Fitting an antibody to a DUF2283 protein

A tyrosine, set on a strand between a methionine and a valine, marks the site examined here on a DUF2283 domain-containing protein from Cyanobacteriota. Acidic side chains and a lone arginine surround it. The binder was an antibody Fv, edited in successive trials, each compared with the best design so far, called the baseline. All structures and binding effects were computed, and however plausible, they remain predictions.

Target sequence: MALTQSIEISRYLNIAKALQTVEQRSCWMMFDAEADVLYINFQNPAQAATDSEVTDDDVVIRYIGDQVIGLTILSVSQR

Starting antibody: VH: EVKLVESGGDLVKPGGSLKLSCAASGFDFEDFAFSWVRQTPDKRLEWVATIRQSASQKYYPDSVKGRFTISRDNAKNTLYLQIDSLKSEDTAIYFCARELHEGLFYYWGQGTSVTVSS VL: DIVMTQSPATLSVTPGDRVSLSCRASQTVDAFLHWYQQKSHESPRLLIKFGSKLESGIPSRFSGSGSGSDFTLSINSVEPEDVGVYYCQNSYSLPATFGGGTKLEIK

Structure prediction before any mutation:
Amino acid sequence: MALTQSIEISRYLNIAKALQTVEQRSCWMMFDAEADVLYINFQNPAQAATDSEVTDDDVVIRYIGDQVIGLTILSVSQR
Amino acid sequence: EVKLVESGGDLVKPGGSLKLSCAASGFDFEDFAFSWVRQTPDKRLEWVATIRQSASQKYYPDSVKGRFTISRDNAKNTLYLQIDSLKSEDTAIYFCARELHEGLFYYWGQGTSVTVSS
Amino acid sequence: DIVMTQSPATLSVTPGDRVSLSCRASQTVDAFLHWYQQKSHESPRLLIKFGSKLESGIPSRFSGSGSGSDFTLSINSVEPEDVGVYYCQNSYSLPATFGGGTKLEIK
């Protein structure tokens, strides 16, 4: 695990700006640097998907029925 | 660093019971789902249990259903597998794994050996 | 249950060879097919996820292709450290199932 020495507030301001237009008002995010994966879940705790889809943009969309319950963003460092 | 360390494997007789543990560190344990995967002496791999972030959501293949119980203690960052009514077919190395996605095993422990023998 | 069939069971090669390992599922698994490498006395290691997506830190000589029910793991120039057993695994539905493995050996 990388040593975290400080918080760069400006990076979090960019997240706030992006979230203004997002349809989901709550999400739980977790970055795994070793796996190079960002987990975004719209439920807490995260629920098992009943169906999933892998997009051309290397995002796994997780569903229960027709409802998106989370996104697993692969290859984060390559974006 | 993500780390998973299994323990509790032993030599047991048929019909016996065993409780395996998987101690986890380097991440927020409660945020992830976990599985047990075993490797039999012929080197075949078999998934045997999954527990979701919601600990009430547990899944097993038919081969172990009713005999195996997966559980988690989020306060201790520990995953468990209770193995009852042991059969010779249960002889294997048991790995715990943290899932990246449902059924996708990215982080593996080193395994703990269970031998069921008369 | 989805049966995963790997061939060949054993593959004996010379360093530098280009090799292909086959994995077939008894029904479609879409892209929910993953490849693992297991070296002697080690736990499995994820190589390729979702059919073709190379895991971080895995050498670029490894690649995966296929979708649906027919998948291939390719190594474009085998190196001695690639010796081990390679497993494919379905996560399309429960139970998650593994193929029987392909053992890669150096002649």
């Amino acid at each position: 695990m990388a040593l975290t020495q400080s918080i760069e507030i400006s990076r979090y301001l960019n997240i706030a700006k992006a979230l203004q237009t997002v349809e989901q008002r709550s999400c739980w995010m977790m970055f795994d640097a070793e796996a190079d994966v960002l987990y975004i879940n719209f439920q807490n705790p995260a629920q098992a998907a009943t169906d999933s889809e892998v997009t051309d943009d290397d995002v796994v969309i997780r569903y229960i029925g027709d409802q998106v319950i989370g996104l697993t963003i692969l290859s984060v460092s390559q974006r | 660093e993500v780390k998973l360390v299994e323990s509790g494997g032993d030599l047991v007789k048929p019909g016996g019971s065993l409780k395996l543990s998987c101690a986890a560190s380097g991440f927020d344990f409660e945020d992830f789902a976990f599985s047990w995967v075993r490797q039999t002496p012929d080197k075949r791999l078999e998934w045997v249990a999954t527990i979701r972030q919601s600990a009430s959501q547990k899944y097993y293949p038919d081969s172990v259903k009713g005999r195996f119980t997966i559980s988690r203690d989020n306060a201790k960052n520990t995953l468990y597998l209770q193995i009852d009514s042991l059969k010779s077919e249960d002889t294997a190395i048991y790995f715990c794994a943290r899932e990246l996605h449902e059924g996708l095993f990215y982080y593996w422990g080193q395994g703990t050996s269970v031998t069921v023998s008369s | 249950d989805i049966v995963m069939t790997q061939s060949p069971a054993t593959l004996s090669v010379t360093p530098g060879d280009r090799v292909s390992l086959s994995c077939r599922a008894s029904q479609t698994v879409d892209a929910f097919l993953h490849w693992y490498q297991q070296k002697s006395h080690e736990s499995p290691r994820l190589l390729i996820k979702f059919g073709s997506k190379l895991e971080s830190g895995i050498p670029s000589r490894f690649s995966g292709s296929g979708s649906g029910s027919d998948f291939t793991l390719s190594i474009n120039s085998v190196e001695p450290e690639d010796v081990g057993v390679y497993y494919c695994q379905n996560s399309y539905s429960l139970p998650a199932t593994f193929g029987g493995g392909t053992k890669l050996e150096i002649k």

Residues are numbered sequentially along each chain, without an antibody numbering scheme.

The first trial made the edit Y92R in light-chain CDR-L3, and the modelled interface was essentially unchanged. The tyrosine had made no lasting contact, whereas the arginine formed a salt bridge with target Asp51. Such a pair may gain little more than it pays to shed water. The starting design remained the baseline.

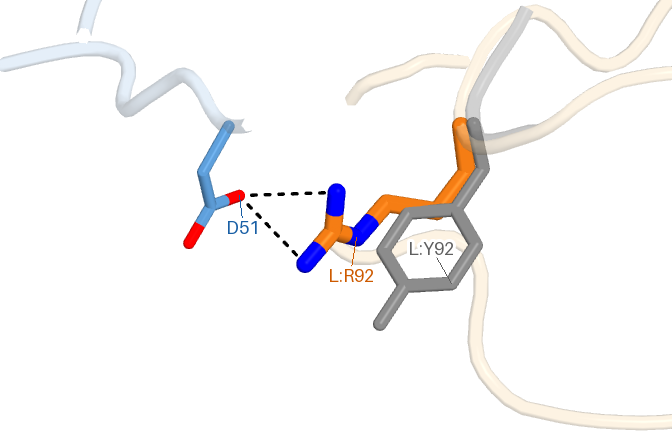
Light-chain Y92R beside target Asp51, with the old side chain gray, the new one orange and the target blue. In every panel, a dashed line is a polar contact in that particular model; a bond that most other predictions lack is treated as absent in the text.

The second trial combined heavy-chain E102D in CDR-H3 with light-chain F50L and E55S in CDR-L2. The modelled interface deteriorated. Light-chain Phe50 had covered target Val54, Val60 and Leu74, but leucine reached only Val54. Heavy-chain Asp102 kept the salt bridge to target Arg62 while losing a hydrogen bond to the Ala49 backbone, and light-chain Ser55 gave up a faint contact with target Ala35. New contacts elsewhere did not compensate. Poorer hydrophobic coverage was a likely cause, though F50L was never tested alone.

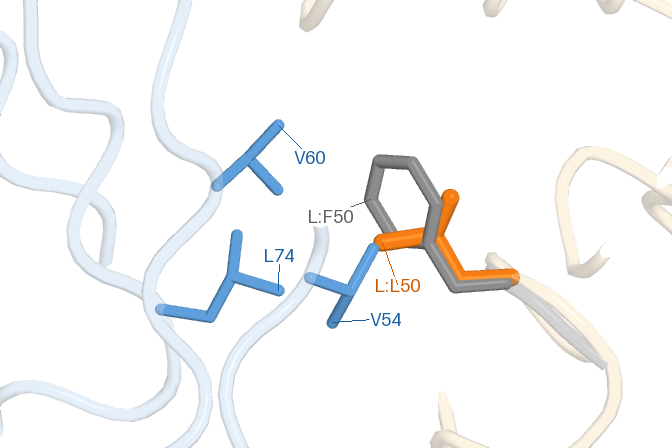
Light-chain F50L with target Val54, Val60 and Leu74.

With heavy-chain Y107K in CDR-H3, the third trial, the modelled interface improved. The tyrosine had lain against target Asp32 and hydrogen-bonded to both Asp32 and Glu34. Lysine replaced these contacts with a salt bridge to Glu34, and heavy-chain Val2 settled against the same glutamate. A positive charge apparently suited this acidic stretch, and the variant became the baseline.

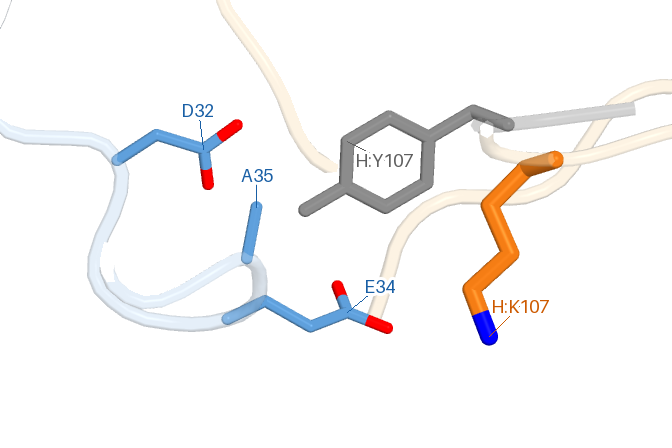
Heavy-chain Y107K near target Asp32, Glu34 and Ala35.

The fourth trial paired heavy-chain D31F in CDR-H1 with light-chain S56V in CDR-L2, and the modelled interface improved. Heavy-chain Asp31 had only grazed target Met30, whereas phenylalanine rested on both Met30 and Tyr39. Light-chain Val56 brushed the target from Glu34 to Asp36, where serine had made no stable contact. Trading a carboxylate for a ring beside nonpolar surface seemed the likelier benefit, but the edits were not separated. Both were carried forward.

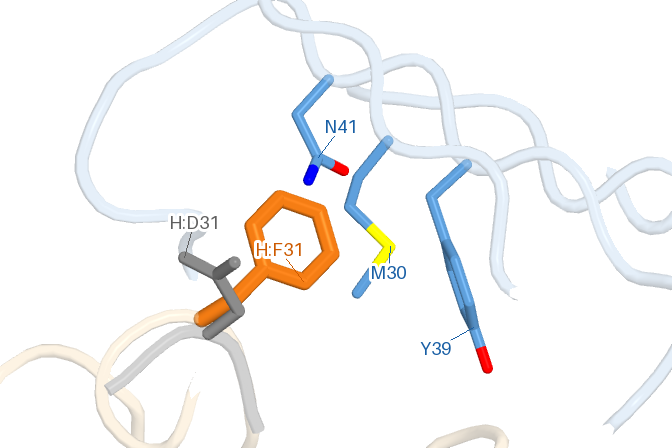
Heavy-chain D31F with target Met30, Tyr39 and Asn41.

Heavy-chain E102D, alone in the fifth trial, left the modelled interface about as it was. The shorter acid preserved both the salt bridge to target Arg62 and the hydrogen bond to the Ala49 backbone, while heavy-chain Arg52 gained a bond to the backbone of target Gln47. Either acid seemed to serve, and the baseline stood.

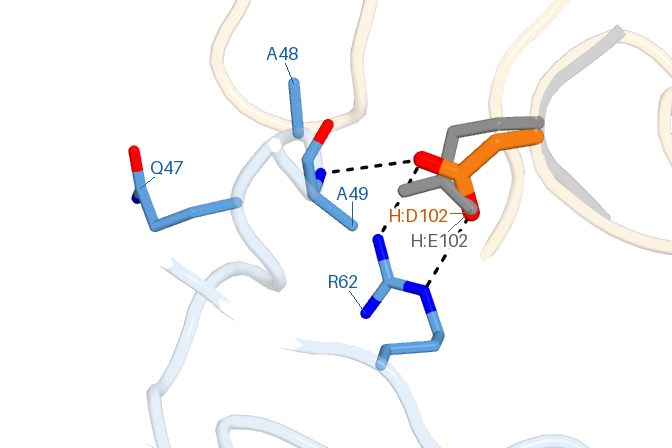
Heavy-chain E102D among target Gln47, Ala48, Ala49 and Arg62.

In the sixth trial, heavy-chain R98L in CDR-H3 made the modelled interface deteriorate sharply. The arginine had formed a salt bridge with target Asp32, and leucine found no partner. Heavy-chain Leu100 also lost its packing against target Val37 and its backbone hydrogen bond to Tyr39. The arginine therefore appeared both to balance a charge and to position its loop.

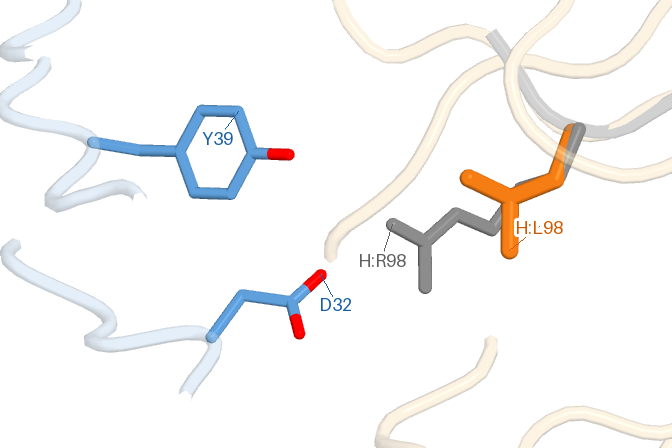
Heavy-chain R98L beside target Asp32 and Tyr39.

The seventh trial introduced heavy-chain F32K in CDR-H1, and the modelled interface deteriorated greatly. Phenylalanine had spanned target Met30 and Tyr39, but lysine retained only Met30, and neighbouring heavy-chain Phe31 lost its hold on both. A new hydrogen bond from heavy-chain Arg98 to target Tyr39 did not offset this. A flexible, charged side chain was presumably a poor substitute for a flat ring.

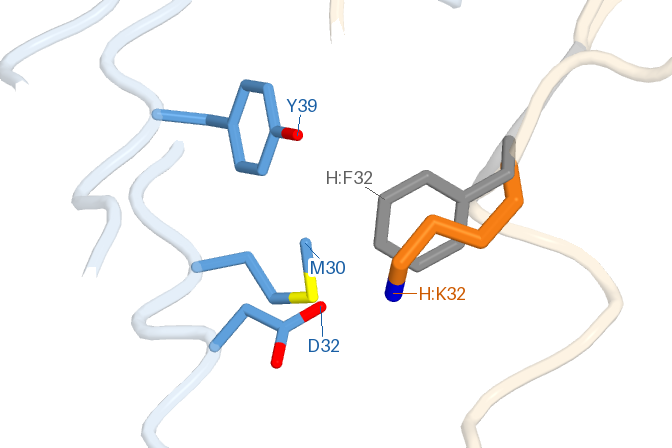
Heavy-chain F32K with target Met30, Asp32 and Tyr39.

Heavy-chain L100K in CDR-H3 joined light-chain F32W in CDR-L1 and F50S in the eighth trial. The modelled interface deteriorated severely, and the antibody could not be placed reliably. In the baseline, heavy-chain Leu100 had met target Val37, while the light-chain phenylalanines had shared the surface around target Val54. Adding a charge and removing a ring at these hydrophobic contacts could explain the result, but no single edit could be blamed.

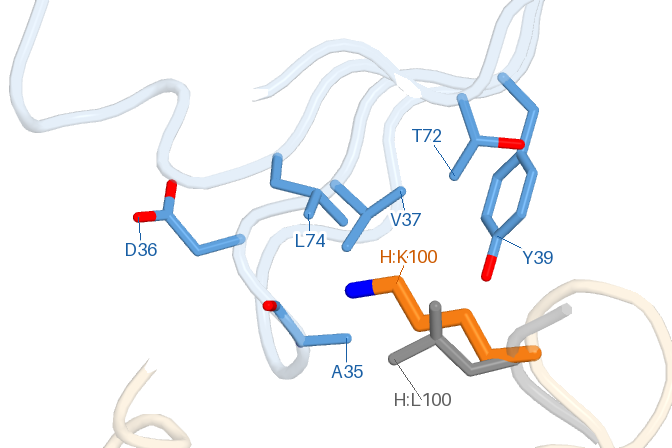
Heavy-chain L100K, laid onto the baseline pose, among target Ala35, Asp36, Val37, Tyr39, Thr72 and Leu74.

Under heavy-chain F32I, the ninth trial, the modelled interface deteriorated markedly. Like lysine, isoleucine contacted target Met30 but missed Tyr39. Since isoleucine is uncharged, hydrophobicity alone was evidently insufficient, and the position seemed to need the breadth of an aromatic ring.

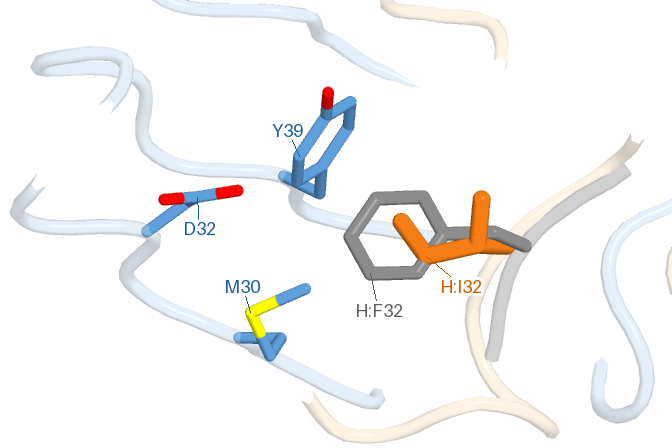
Heavy-chain F32I with target Met30, Asp32 and Tyr39.

The tenth trial coupled heavy-chain E102D and Y106D, both in CDR-H3, and the modelled interface deteriorated substantially. Heavy-chain Asp102 kept the glutamate's contacts. Heavy-chain Tyr106, however, had packed against target Ala35 and hydrogen-bonded to its backbone, whereas aspartate merely skimmed it. Because E102D alone had been neutral on this baseline, the loss pointed to Y106D, which removed a ring and put negative charge beside an acidic loop.

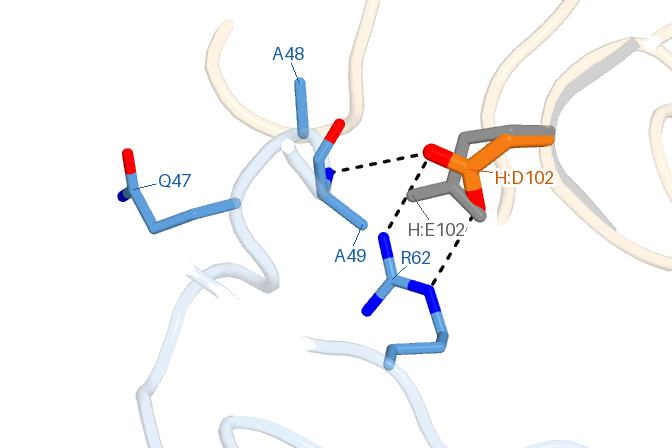
Heavy-chain E102D near target Gln47, Ala48, Ala49 and Arg62.

Heavy-chain S54D in CDR-H2 accompanied heavy-chain E102D in the eleventh trial, and the modelled interface held roughly steady. Serine had lightly touched target Pro45, and aspartate added only a glancing contact with Gln47. Heavy-chain Asp102 kept target Arg62 but released Ala49, while heavy-chain His101 switched its hydrogen bond from target Ser52 to Thr72. These exchanges apparently balanced, and neither edit was kept.

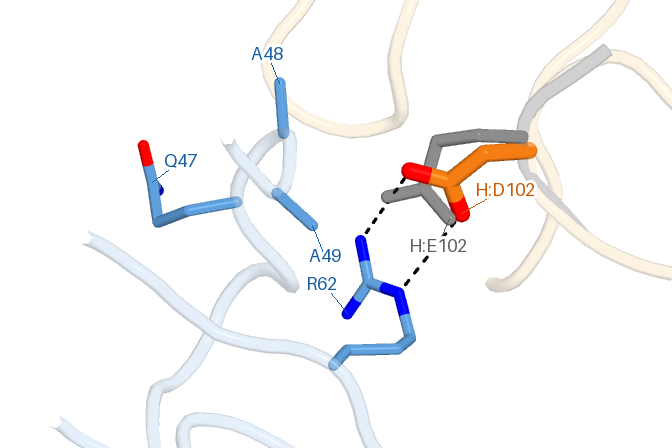
Heavy-chain E102D with target Gln47, Ala48, Ala49 and Arg62.

In the twelfth trial, heavy-chain Y106S, the modelled interface deteriorated. Serine lost the tyrosine's contacts with target Ala35. Heavy-chain Leu100 also left target Val37 and Tyr39, and heavy-chain His101 left target Val60, despite some new light-chain packing. As serine is neutral, the ring itself seemed to matter, perhaps by bracing CDR-H3.

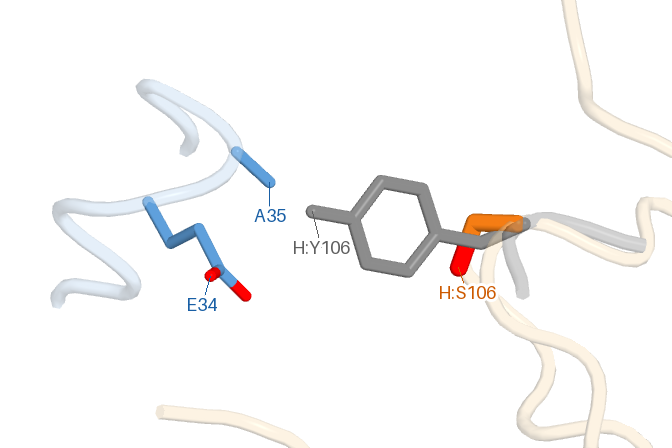
Heavy-chain Y106S beside target Glu34 and Ala35.

The thirteenth trial brought together heavy-chain F32V and Y106P with light-chain A31G in CDR-L1. The modelled interface deteriorated drastically, leaving no trustworthy pose. Light-chain Ala31 had only brushed target Val54, but both heavy-chain edits removed rings whose replacement had already proved costly. The result fitted that pattern without isolating a cause.

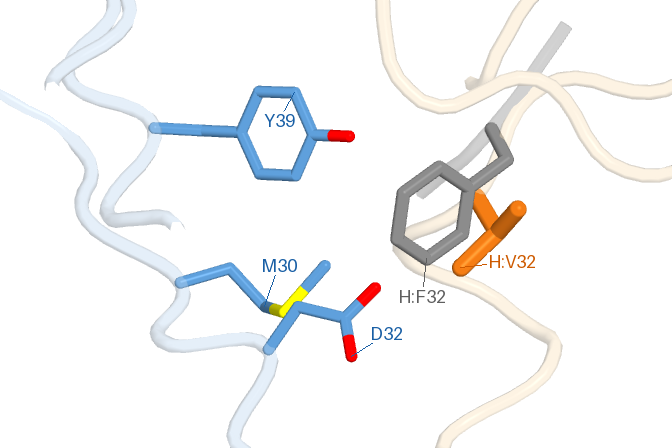
Heavy-chain F32V with target Met30, Asp32 and Tyr39.

Heavy-chain F31V and S54F, with light-chain F32W, made up the fourteenth trial, in which the modelled interface deteriorated steeply. Heavy-chain Phe54 gained packing on target Pro45 and Gln47, and light-chain Trp32 extended from target Ser52 and Val54 to Glu53 and Val60. Heavy-chain Val31, however, lost target Tyr39 and scarcely reached Met30. That loss may have dominated, although the larger rings could also have fitted poorly. More contacts did not guarantee a better prediction.

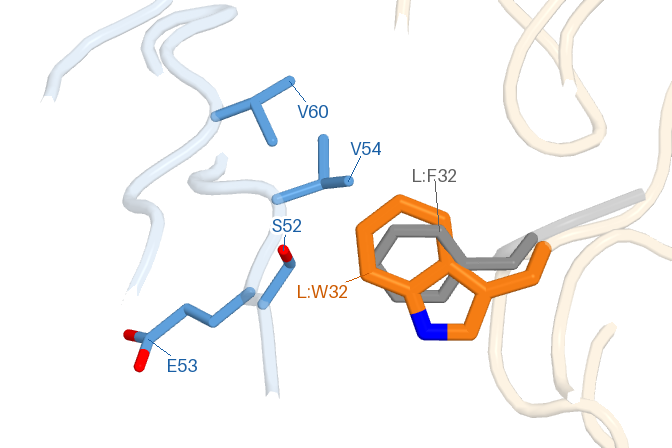
Light-chain F32W against target Ser52, Glu53, Val54 and Val60.

The fifteenth trial combined heavy-chain R52Y in CDR-H2, heavy-chain E102D and light-chain Y92R, and the modelled interface improved. Heavy-chain Arg52 had touched target Ala48 while lying close to the like charge of target Arg62. Tyrosine removed that pairing and packed on Gln47 and Ala48, drawing heavy-chain Gln57 and Tyr59 onto the same loop. Heavy-chain Asp102 kept its partners, and light-chain Arg92 again bridged to target Asp51. Those two edits had each been neutral alone, so relief of repulsion by R52Y was the likeliest explanation, though it was not isolated. All three were retained.

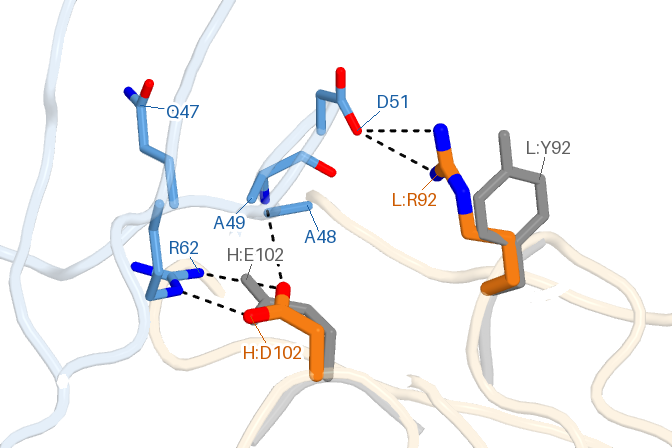
Heavy-chain E102D and light-chain Y92R with target Gln47, Ala48, Ala49, Asp51 and Arg62.

This variant was the best overall, with a confidently modelled interface much improved over the start. It carried heavy-chain D31F, R52Y, E102D and Y107K, and light-chain S56V and Y92R.

Final antibody: VH: EVKLVESGGDLVKPGGSLKLSCAASGFDFEFFAFSWVRQTPDKRLEWVATIYQSASQKYYPDSVKGRFTISRDNAKNTLYLQIDSLKSEDTAIYFCARELHDGLFYKWGQGTSVTVSS VL: DIVMTQSPATLSVTPGDRVSLSCRASQTVDAFLHWYQQKSHESPRLLIKFGSKLEVGIPSRFSGSGSGSDFTLSINSVEPEDVGVYYCQNSRSLPATFGGGTKLEIK

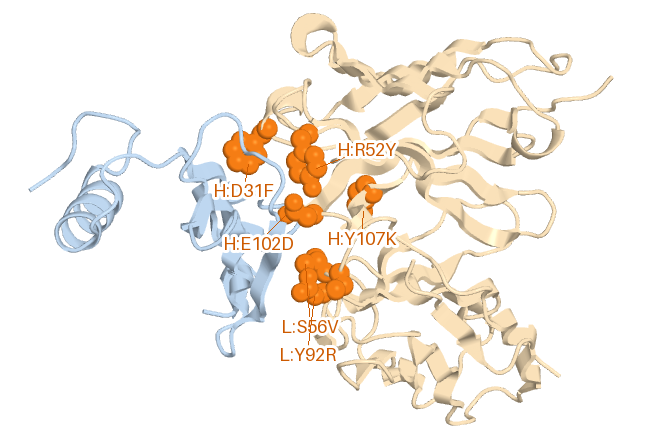
The final complex, with the target pale blue, the antibody pale orange and the side chains that differ from the start as orange spheres.

The predictions favored aromatic rings at heavy-chain positions 31 and 32 over target Met30 and Tyr39, heavy-chain Arg98 against target Asp32, and heavy-chain Tyr106 against target Ala35. Either acid at heavy-chain 102 served target Arg62. Lysine was preferred to tyrosine at heavy-chain 107, although its salt bridge was not evident in the final model. Combined edits gave less certain support for heavy-chain Tyr52, heavy-chain Leu100 on target Val37, and light-chain phenylalanines at 32 and 50 over the patch around target Val54. The changes to avoid were replacing the central rings with nonaromatic side chains, removing the partner of target Asp32 and, probably, placing like charges beside the target's acidic loop or Arg62.